The target was the STAS domain-containing protein of Streptomyces zhihengii.

Target sequence: MCEQTVPKAQDTMALAGFPLPQEPVLDAYTEHGVQVLILYGDADHTHRTTLEAAFTAAWATGRRLVVDVTQLTYADETLHGLLLTTRTHTRLVLSGTLPPVLRDRIDIAGTERFLPTAPSITAAITLIRDMP

Starting nanobody, numbered sequentially along the chain: QVQLQESGGGLVQAGGSLRLSCAASGRSFRDYIMGWFRQAPGKEREFVATVFPFSGNTVYADFVKGRFTLSRDNAKNMVYLQMNSLKPEDTAVYYCGANDIRYVRSNDPSGVYWGQGTQVTVSS

The predicted pose of the binder on its target:
């Protein structure tokens, strides 16, 4: 809620940031008939309500879902569960690589096969549109 | 790598209106969070409004809510700030800014770009 104080002109031109939405949802939109959800920061249990609202809204579109995870710093089983639940609603592709802790848990749980990945949003959209 | 040019500033009576424009050149305009900031003499630069690249969602500072409307035109690489019901305290240099949505969590200043500014003066 607090607007970030803009530094003096020289510092401002080098370092000023924009106000961002509440973590962990940066943006959500439709492109080429595919719903895209862009995440950032910590996608974990402390943001459960925000995460659940974002995924519920994405599922309600009835479109296939790309979730971009390139800007996540941390994620836990809260996100893991929502990603797996997405499979009961629609096709899912991840854009980018999940943070290491969750990747390790996915490897142990053997759920990687349900979470296909692509290196970018553009690649993920191409992949998901070609899925049966 | 994006260059920004503001226009539309000027002198206006209190209660009047102005429309600021920001023309962006360079690649990937559609990937930038675009915004307006302002700086009055002797004050720090402050946030006015932003618009997100894909959703088109807008955020306004509390002091301008209801008086200003921000929009973007990705086809023309333009951002507009419609300023209505202007007050003398709105007098400032208004800056267009761009922040690459792909790099928002880094504090890398190379992902943030600013225009030269356009003066808005609201007389009593």
């Amino acid at each position: 809620m607090c607007e970030q104080t803009v530094p003096k002109a020289q510092d401002t031109m080098a370092l000023a940031g924009f106000p961002l939405p509440q973590e962990p949802v940066l943006d959500a939109y439709t492109e080429h008939g595919v719903q895209v959800l862009i995440l950032y920061g910590d996608a974990d249990h402390t943001h459960r309500t925000t995460l659940e609202a974002a995924f519920t809204a994405a599922w309600a579109t009835g479109r296939r879902l790309v979730v971009d995870v390139t800007q996540l710093t941390y994620a836990d089983e809260t996100l893991h569960g929502l990603l797996l639940t997405t499979r009961t609603h629609t096709r899912l592709v991840l854009s980018g690589t999940l943070p290491p802790v969750l990747r390790d848990r996915i490897d142990i749980a053997g759920t990687e096969r349900f979470l296909p990945t692509a290196p970018s949003i553009t690649a993920a959209i191409t992949l998901i549109r070609d899925m049966p | 790598q994006v260059q920004l040019q503001e226009s539309g500033g000027g002198l206006v009576q209190a209660g009047g209106s102005l429309r600021l424009s920001c023309a962006a050149s360079g690649r990937s305009f559609r990937d930038y969070i675009m915004g307006w900031f302002r700086q009055a003499p002797g004050k720090e630069r402050e946030f006015v409004a932003t618009v997100f690249p894909f959703s088109g969602n807008t955020v306004y500072a509390d002091f301008v809510k209801g008086r200003f409307t921000l929009s973007r035109d990705n086809a023309k690489n333009m951002v507009y700030l419609q300023m209505n019901s202007l007050k003398p305290e709105d007098t400032a240099v208004y800056y267009c800014g761009a922040n690459d949505i792909r790099y928002v969590r880094s504090n890398d200043p190379s992902g943030v770009y600013w225009g030269q500014g356009t003066q808005v003066t609201v007389s009593s």

All structures and changes in binding described here came from computation, and none was measured.

The first mutant carried R102W, in the binder's CDR3, and was predicted to boost binding over the starting design. The arginine had only grazed target Q71. The tryptophan lay against target I38, D68, Q71 and I121 and formed a backbone hydrogen bond to Q71, while the binder shifted and its V104 lost a backbone bond to the same residue. The broad, largely nonpolar indole probably covered a patch that the flexible, charged arginine had left unused. This mutant became the best design so far.

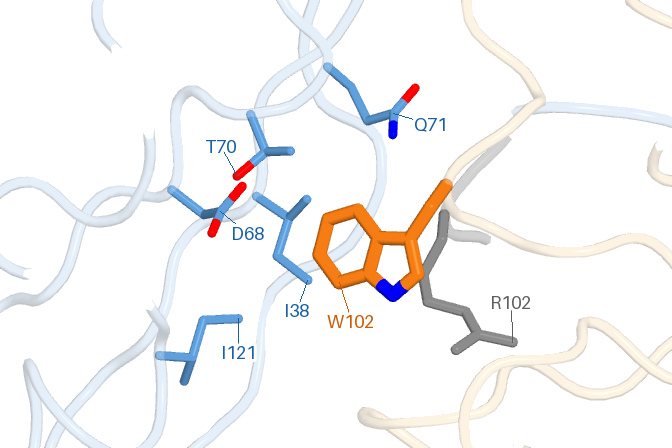
R102W beside target I38, D68, T70, Q71 and I121, with the old side chain in gray, the new one in orange and target residues in blue. These views use one predicted model apiece and draw its polar contacts as dashes; the discussion ignores those that don't recur across predictions.

Added to that design, N99S in CDR3 was predicted to diminish binding sharply. Serine rested on target F18, as asparagine had, but the binder moved, and its R105 traded a hydrogen bond to the backbone of target T70 for one to the backbone of Q71. These modest changes did not explain so large a loss, although the longer amide may have helped to hold the loop in shape. N99 was retained.

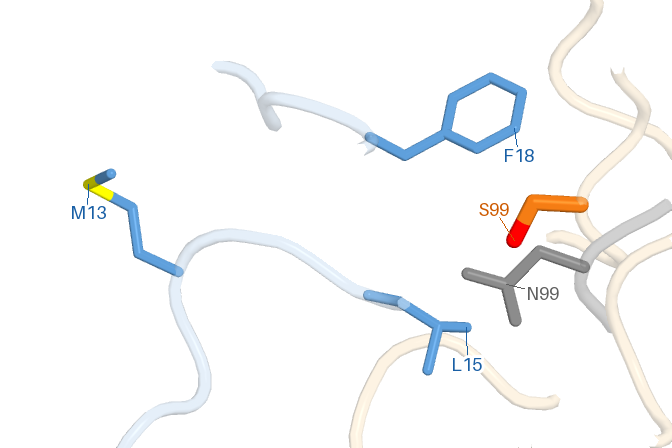
N99S, shown with target M13, L15 and F18.

In CDR2, the swap F54L was predicted to diminish binding. Phenylalanine had spanned target Y29 and I38, whereas leucine reached only Y29, and a backbone hydrogen bond to target Q71 passed from binder W102 to V104. The smaller aliphatic side chain presumably made a poorer partner for the tyrosine ring and offered no new interaction in return. The swap was not kept.

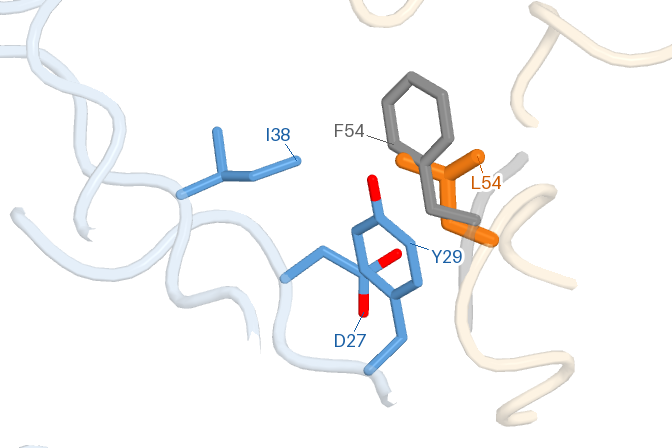
F54L, with target D27, Y29 and I38 nearby.

The next mutant, V112F near the end of CDR3, was also predicted to diminish binding. Valine had made glancing contact with target A16 and F18. Phenylalanine settled against A16, but two hydrogen bonds disappeared elsewhere, one from the backbone of binder W102 to target Q71 and one from binder R105 to the backbone of target T70. The bulky ring may have disturbed the loop more than contact with a small alanine could repay, and valine stayed.

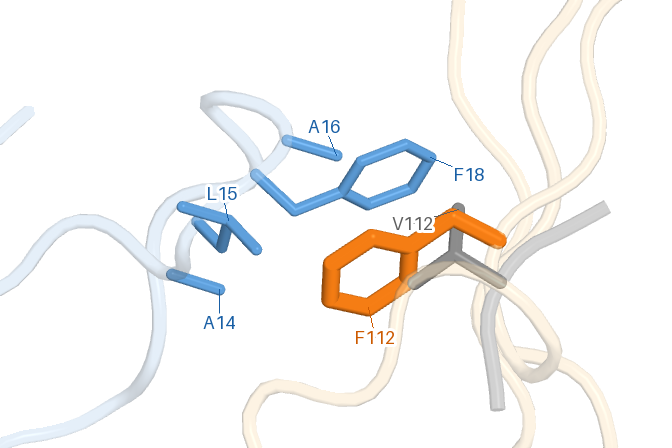
V112F alongside target A14, L15, A16 and F18.

Y103P, in the middle of CDR3, was predicted to diminish binding severely and was discarded. The tyrosine had scarcely met target Q71, yet the mutant could not be placed reliably on the target, leaving no new contacts to compare. Proline restricts the backbone and lacks an amide hydrogen, so it may have distorted the stretch that presented binder W102 and V104.

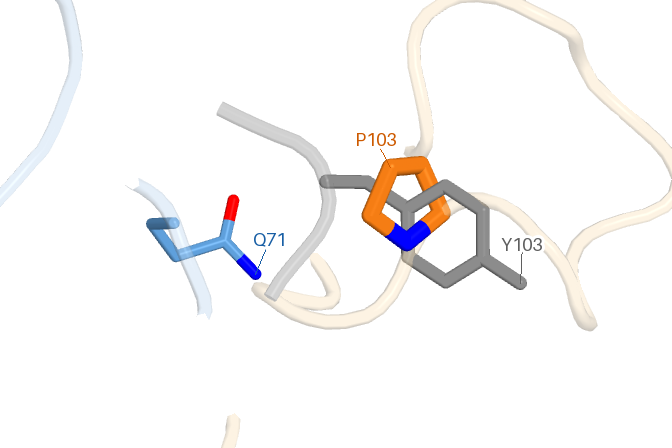
Y103P near target Q71, with the mutant laid onto the earlier design's pose.

With W102S, the tryptophan in CDR3 gave way to serine, a change predicted to diminish binding. Serine kept only a faint contact with target Q71, losing both the backbone hydrogen bond and the packing against I38, D68 and I121. As the binder shifted, its F37 met target M13 and its F52 left target D27. Since neither arginine nor serine matched tryptophan, the benefit at this position seemed to come from the large ring more than from removing a charge. W102 remained.

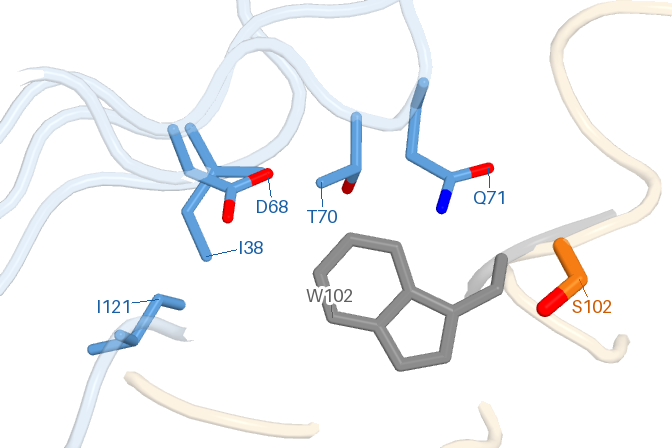
W102S among target I38, D68, T70, Q71 and I121.

At the base of CDR3, A98N was predicted to diminish binding greatly. Both side chains lay at the very edge of contact with target F18, so little changed locally. The binder moved, however, and its W102 lost its packing against target D68 and Q71 and ceded its backbone hydrogen bond with Q71 to binder V104. A larger, polar residue probably fitted poorly at the root of the loop and displaced the residues further along. Alanine was kept.

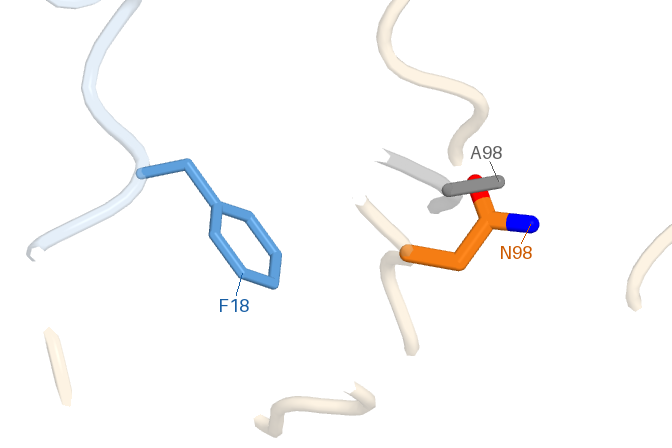
A98N next to target F18.

The neighboring CDR3 swap, G97F, was likewise predicted to diminish binding by a wide margin and was dropped. Glycine had only brushed target F18, and no dependable bound arrangement emerged for the mutant. Any explanation was therefore tentative, but there may have been no room for an aromatic ring at a position that had carried no side chain.

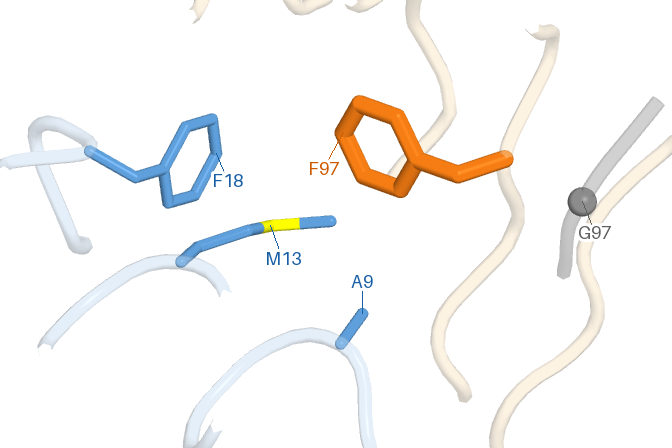
G97F, drawn with target A9, M13 and F18.

F52L, in CDR2, was predicted to boost binding. Leucine lay against target P21 and D27, just as phenylalanine had, so the contacts alone did not account for the gain. The binder did shift, and the smaller, branched side chain may have let it sit more comfortably against this surface. The best design so far now carried R102W+F52L.

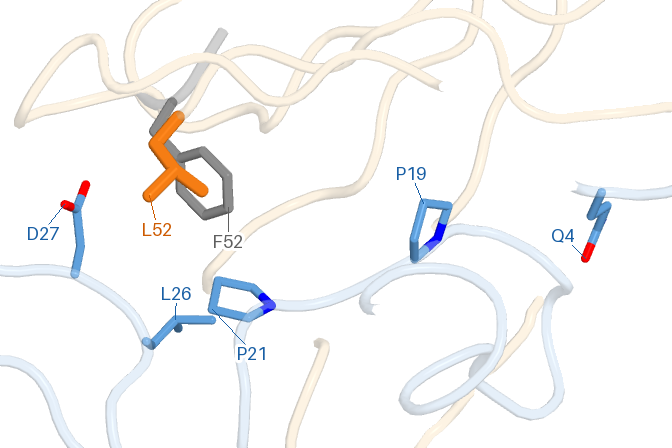
F52L amid target Q4, P19, P21, L26 and D27.

On this background, the CDR3 swap N99D was predicted to diminish binding. Aspartate still rested on target F18, but the binder moved. Its I101 gained a backbone hydrogen bond to target Q71 as W102 lost one, and its R105 lost the bond to the backbone of target T70. Aspartate is close to asparagine in shape, which suggested that a negative charge was unwelcome beside the nonpolar ring. Taken with the serine mutant, this pointed to a preference for the neutral amide, which stayed in place.

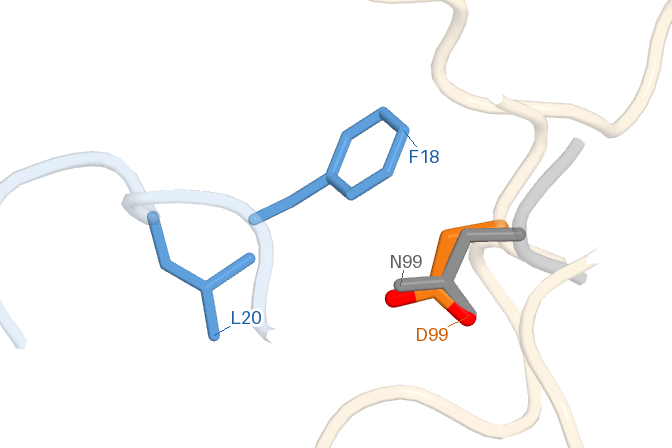
N99D beside target F18 and L20.

V104I, a conservative swap in CDR3, was predicted to leave binding about the same. Both side chains lay against target L20, L26 and Y40. Isoleucine replaced valine's packing against target Q71 with a backbone hydrogen bond, and binder W102 picked up contact with target T70. This mostly hydrophobic patch appeared to accept either branched residue without rewarding the extra carbon, and the design kept valine.

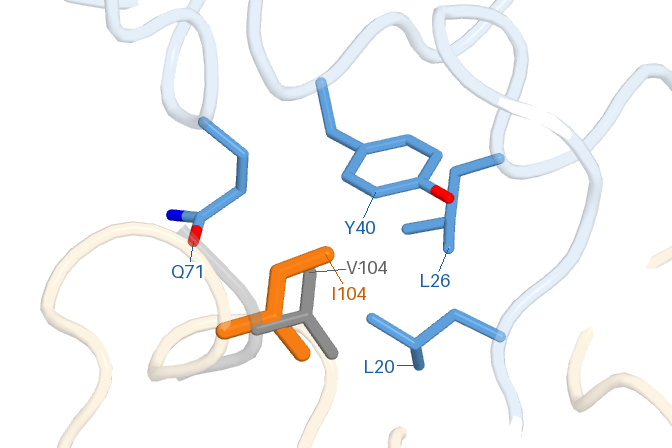
V104I with target L20, L26, Y40 and Q71.

Further along CDR3, N107G made no appreciable difference to predicted binding and was not carried forward. Asparagine had leaned on target L15, whereas glycine just skimmed A16. In the shifted complex, binder W102 no longer packed against target Q71, and binder R105 lost its hydrogen bond to the backbone of target T70. Either these contacts were worth little or the shift compensated for them, which cautioned against blaming earlier losses on the T70 bond alone.

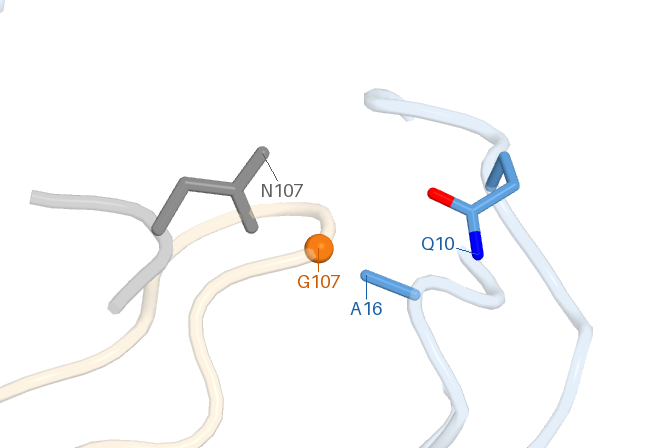
N107G near target Q10 and A16, with the old binder laid onto the new pose.

The CDR1 swap I33P was predicted to diminish binding drastically. Isoleucine had been one of several binder residues gathered around target F18, and the mutant gave no trustworthy model of the complex. Proline could have both removed a hydrophobic contact and strained the backbone where CDR1 joins the framework, though the two effects could not be separated. I33 was retained.

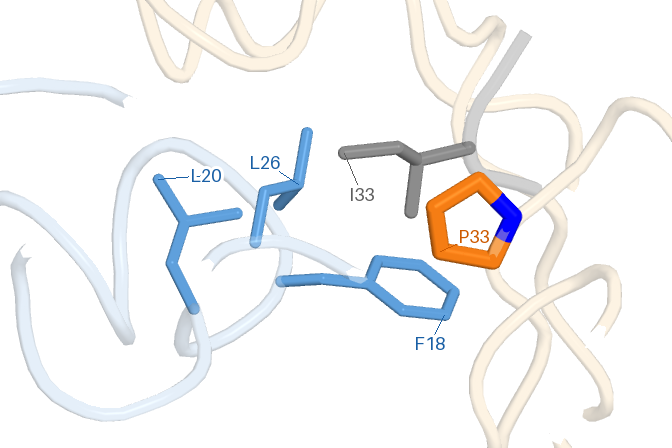
I33P, shown with target F18, L20 and L26.

Placing arginine in CDR2, through F54R, was predicted to boost binding. Like phenylalanine, arginine made a backbone hydrogen bond to target D27 and lay against Y29, but it gave up I38 and added a hydrogen bond to Y29. As the binder shifted, its R30 formed a salt bridge with target E31, its W102 reached target T70, and its V104 left target L26. Leucine at position 54 had also lost I38, in an earlier background, so arginine's advantage plausibly lay in a long side chain that could both pack against the tyrosine and bond to it, perhaps aided by the gains elsewhere. The swap joined the best design so far.

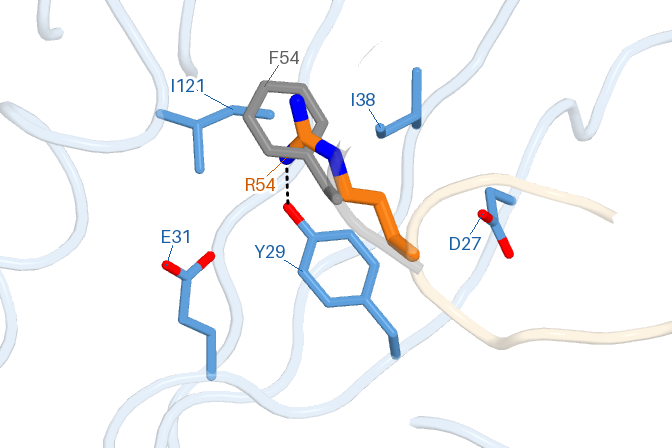
F54R among target D27, Y29, E31, I38 and I121.

Compared with that design, R105N in CDR3 was predicted to leave binding essentially unchanged. Both residues packed against target Q71 and T73. Arginine had made a backbone hydrogen bond to Q71 and a hydrogen bond to the backbone of target L72, while asparagine, with the binder repositioned, bonded to the backbone of Q71. The positive charge thus seemed dispensable when another polar residue could engage this target loop. The swap was not adopted.

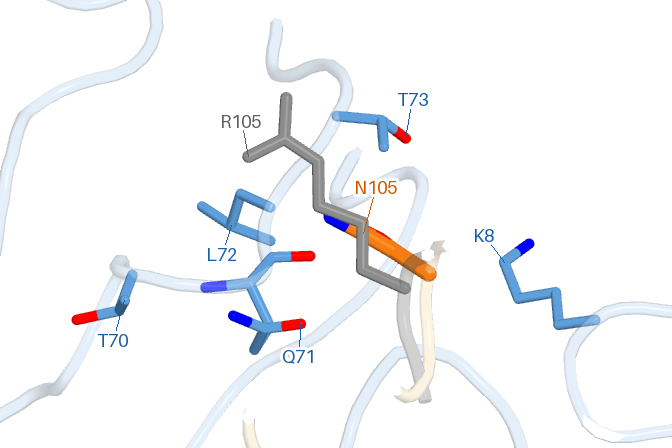
R105N alongside target K8, T70, Q71, L72 and T73.

The best design overall carried R102W+F52L+F54R. Together these swaps were predicted to boost binding greatly over the starting nanobody, and the interface was modelled with confidence.

Final sequence: QVQLQESGGGLVQAGGSLRLSCAASGRSFRDYIMGWFRQAPGKEREFVATVLPRSGNTVYADFVKGRFTLSRDNAKNMVYLQMNSLKPEDTAVYYCGANDIWYVRSNDPSGVYWGQGTQVTVSS

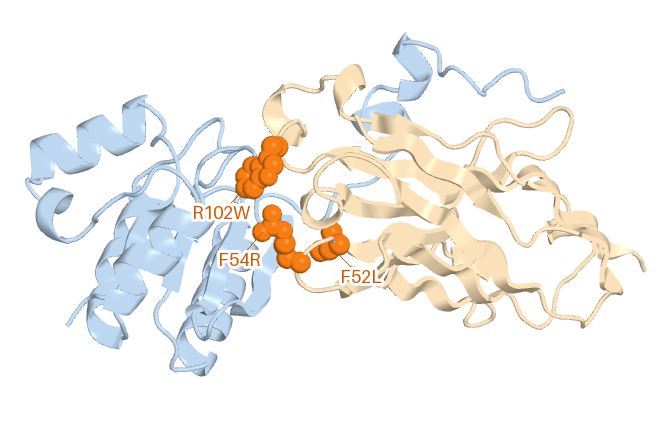
The whole final complex, with the target in pale blue, the binder in pale orange and the side chains changed by R102W+F52L+F54R as orange spheres.

The predictions favored a binder that engaged three parts of this target. Around target F18 and P19, the interface was carried by binder I33, F37, F47, T50, N99 and W114, a mostly hydrophobic set in which asparagine did better at position 99 than serine or aspartate. Along target P21, D27, Y29 and E31, the preferred residues were a compact leucine at binder position 52 and an arginine able to pack and hydrogen-bond at 54, with binder S55 bonding to D27 and binder R30 pairing with E31. At the patch formed by target I38, D68, T70, Q71 and I121, the predictions favored a large aromatic side chain at binder position 102. It was supported by binder I101 against target L26, either valine or isoleucine at 104, and a hydrogen-bonding arginine or asparagine at 105.

The same predictions argued against proline at binder positions 33 and 103, against the bulkier residues tried at 97, 98 and 112, and against leucine at 54 or serine at 102. Several of the largest predicted losses came at residues that hardly met the target, which suggested that positions shaping CDR3 deserved as much care as those making direct contact.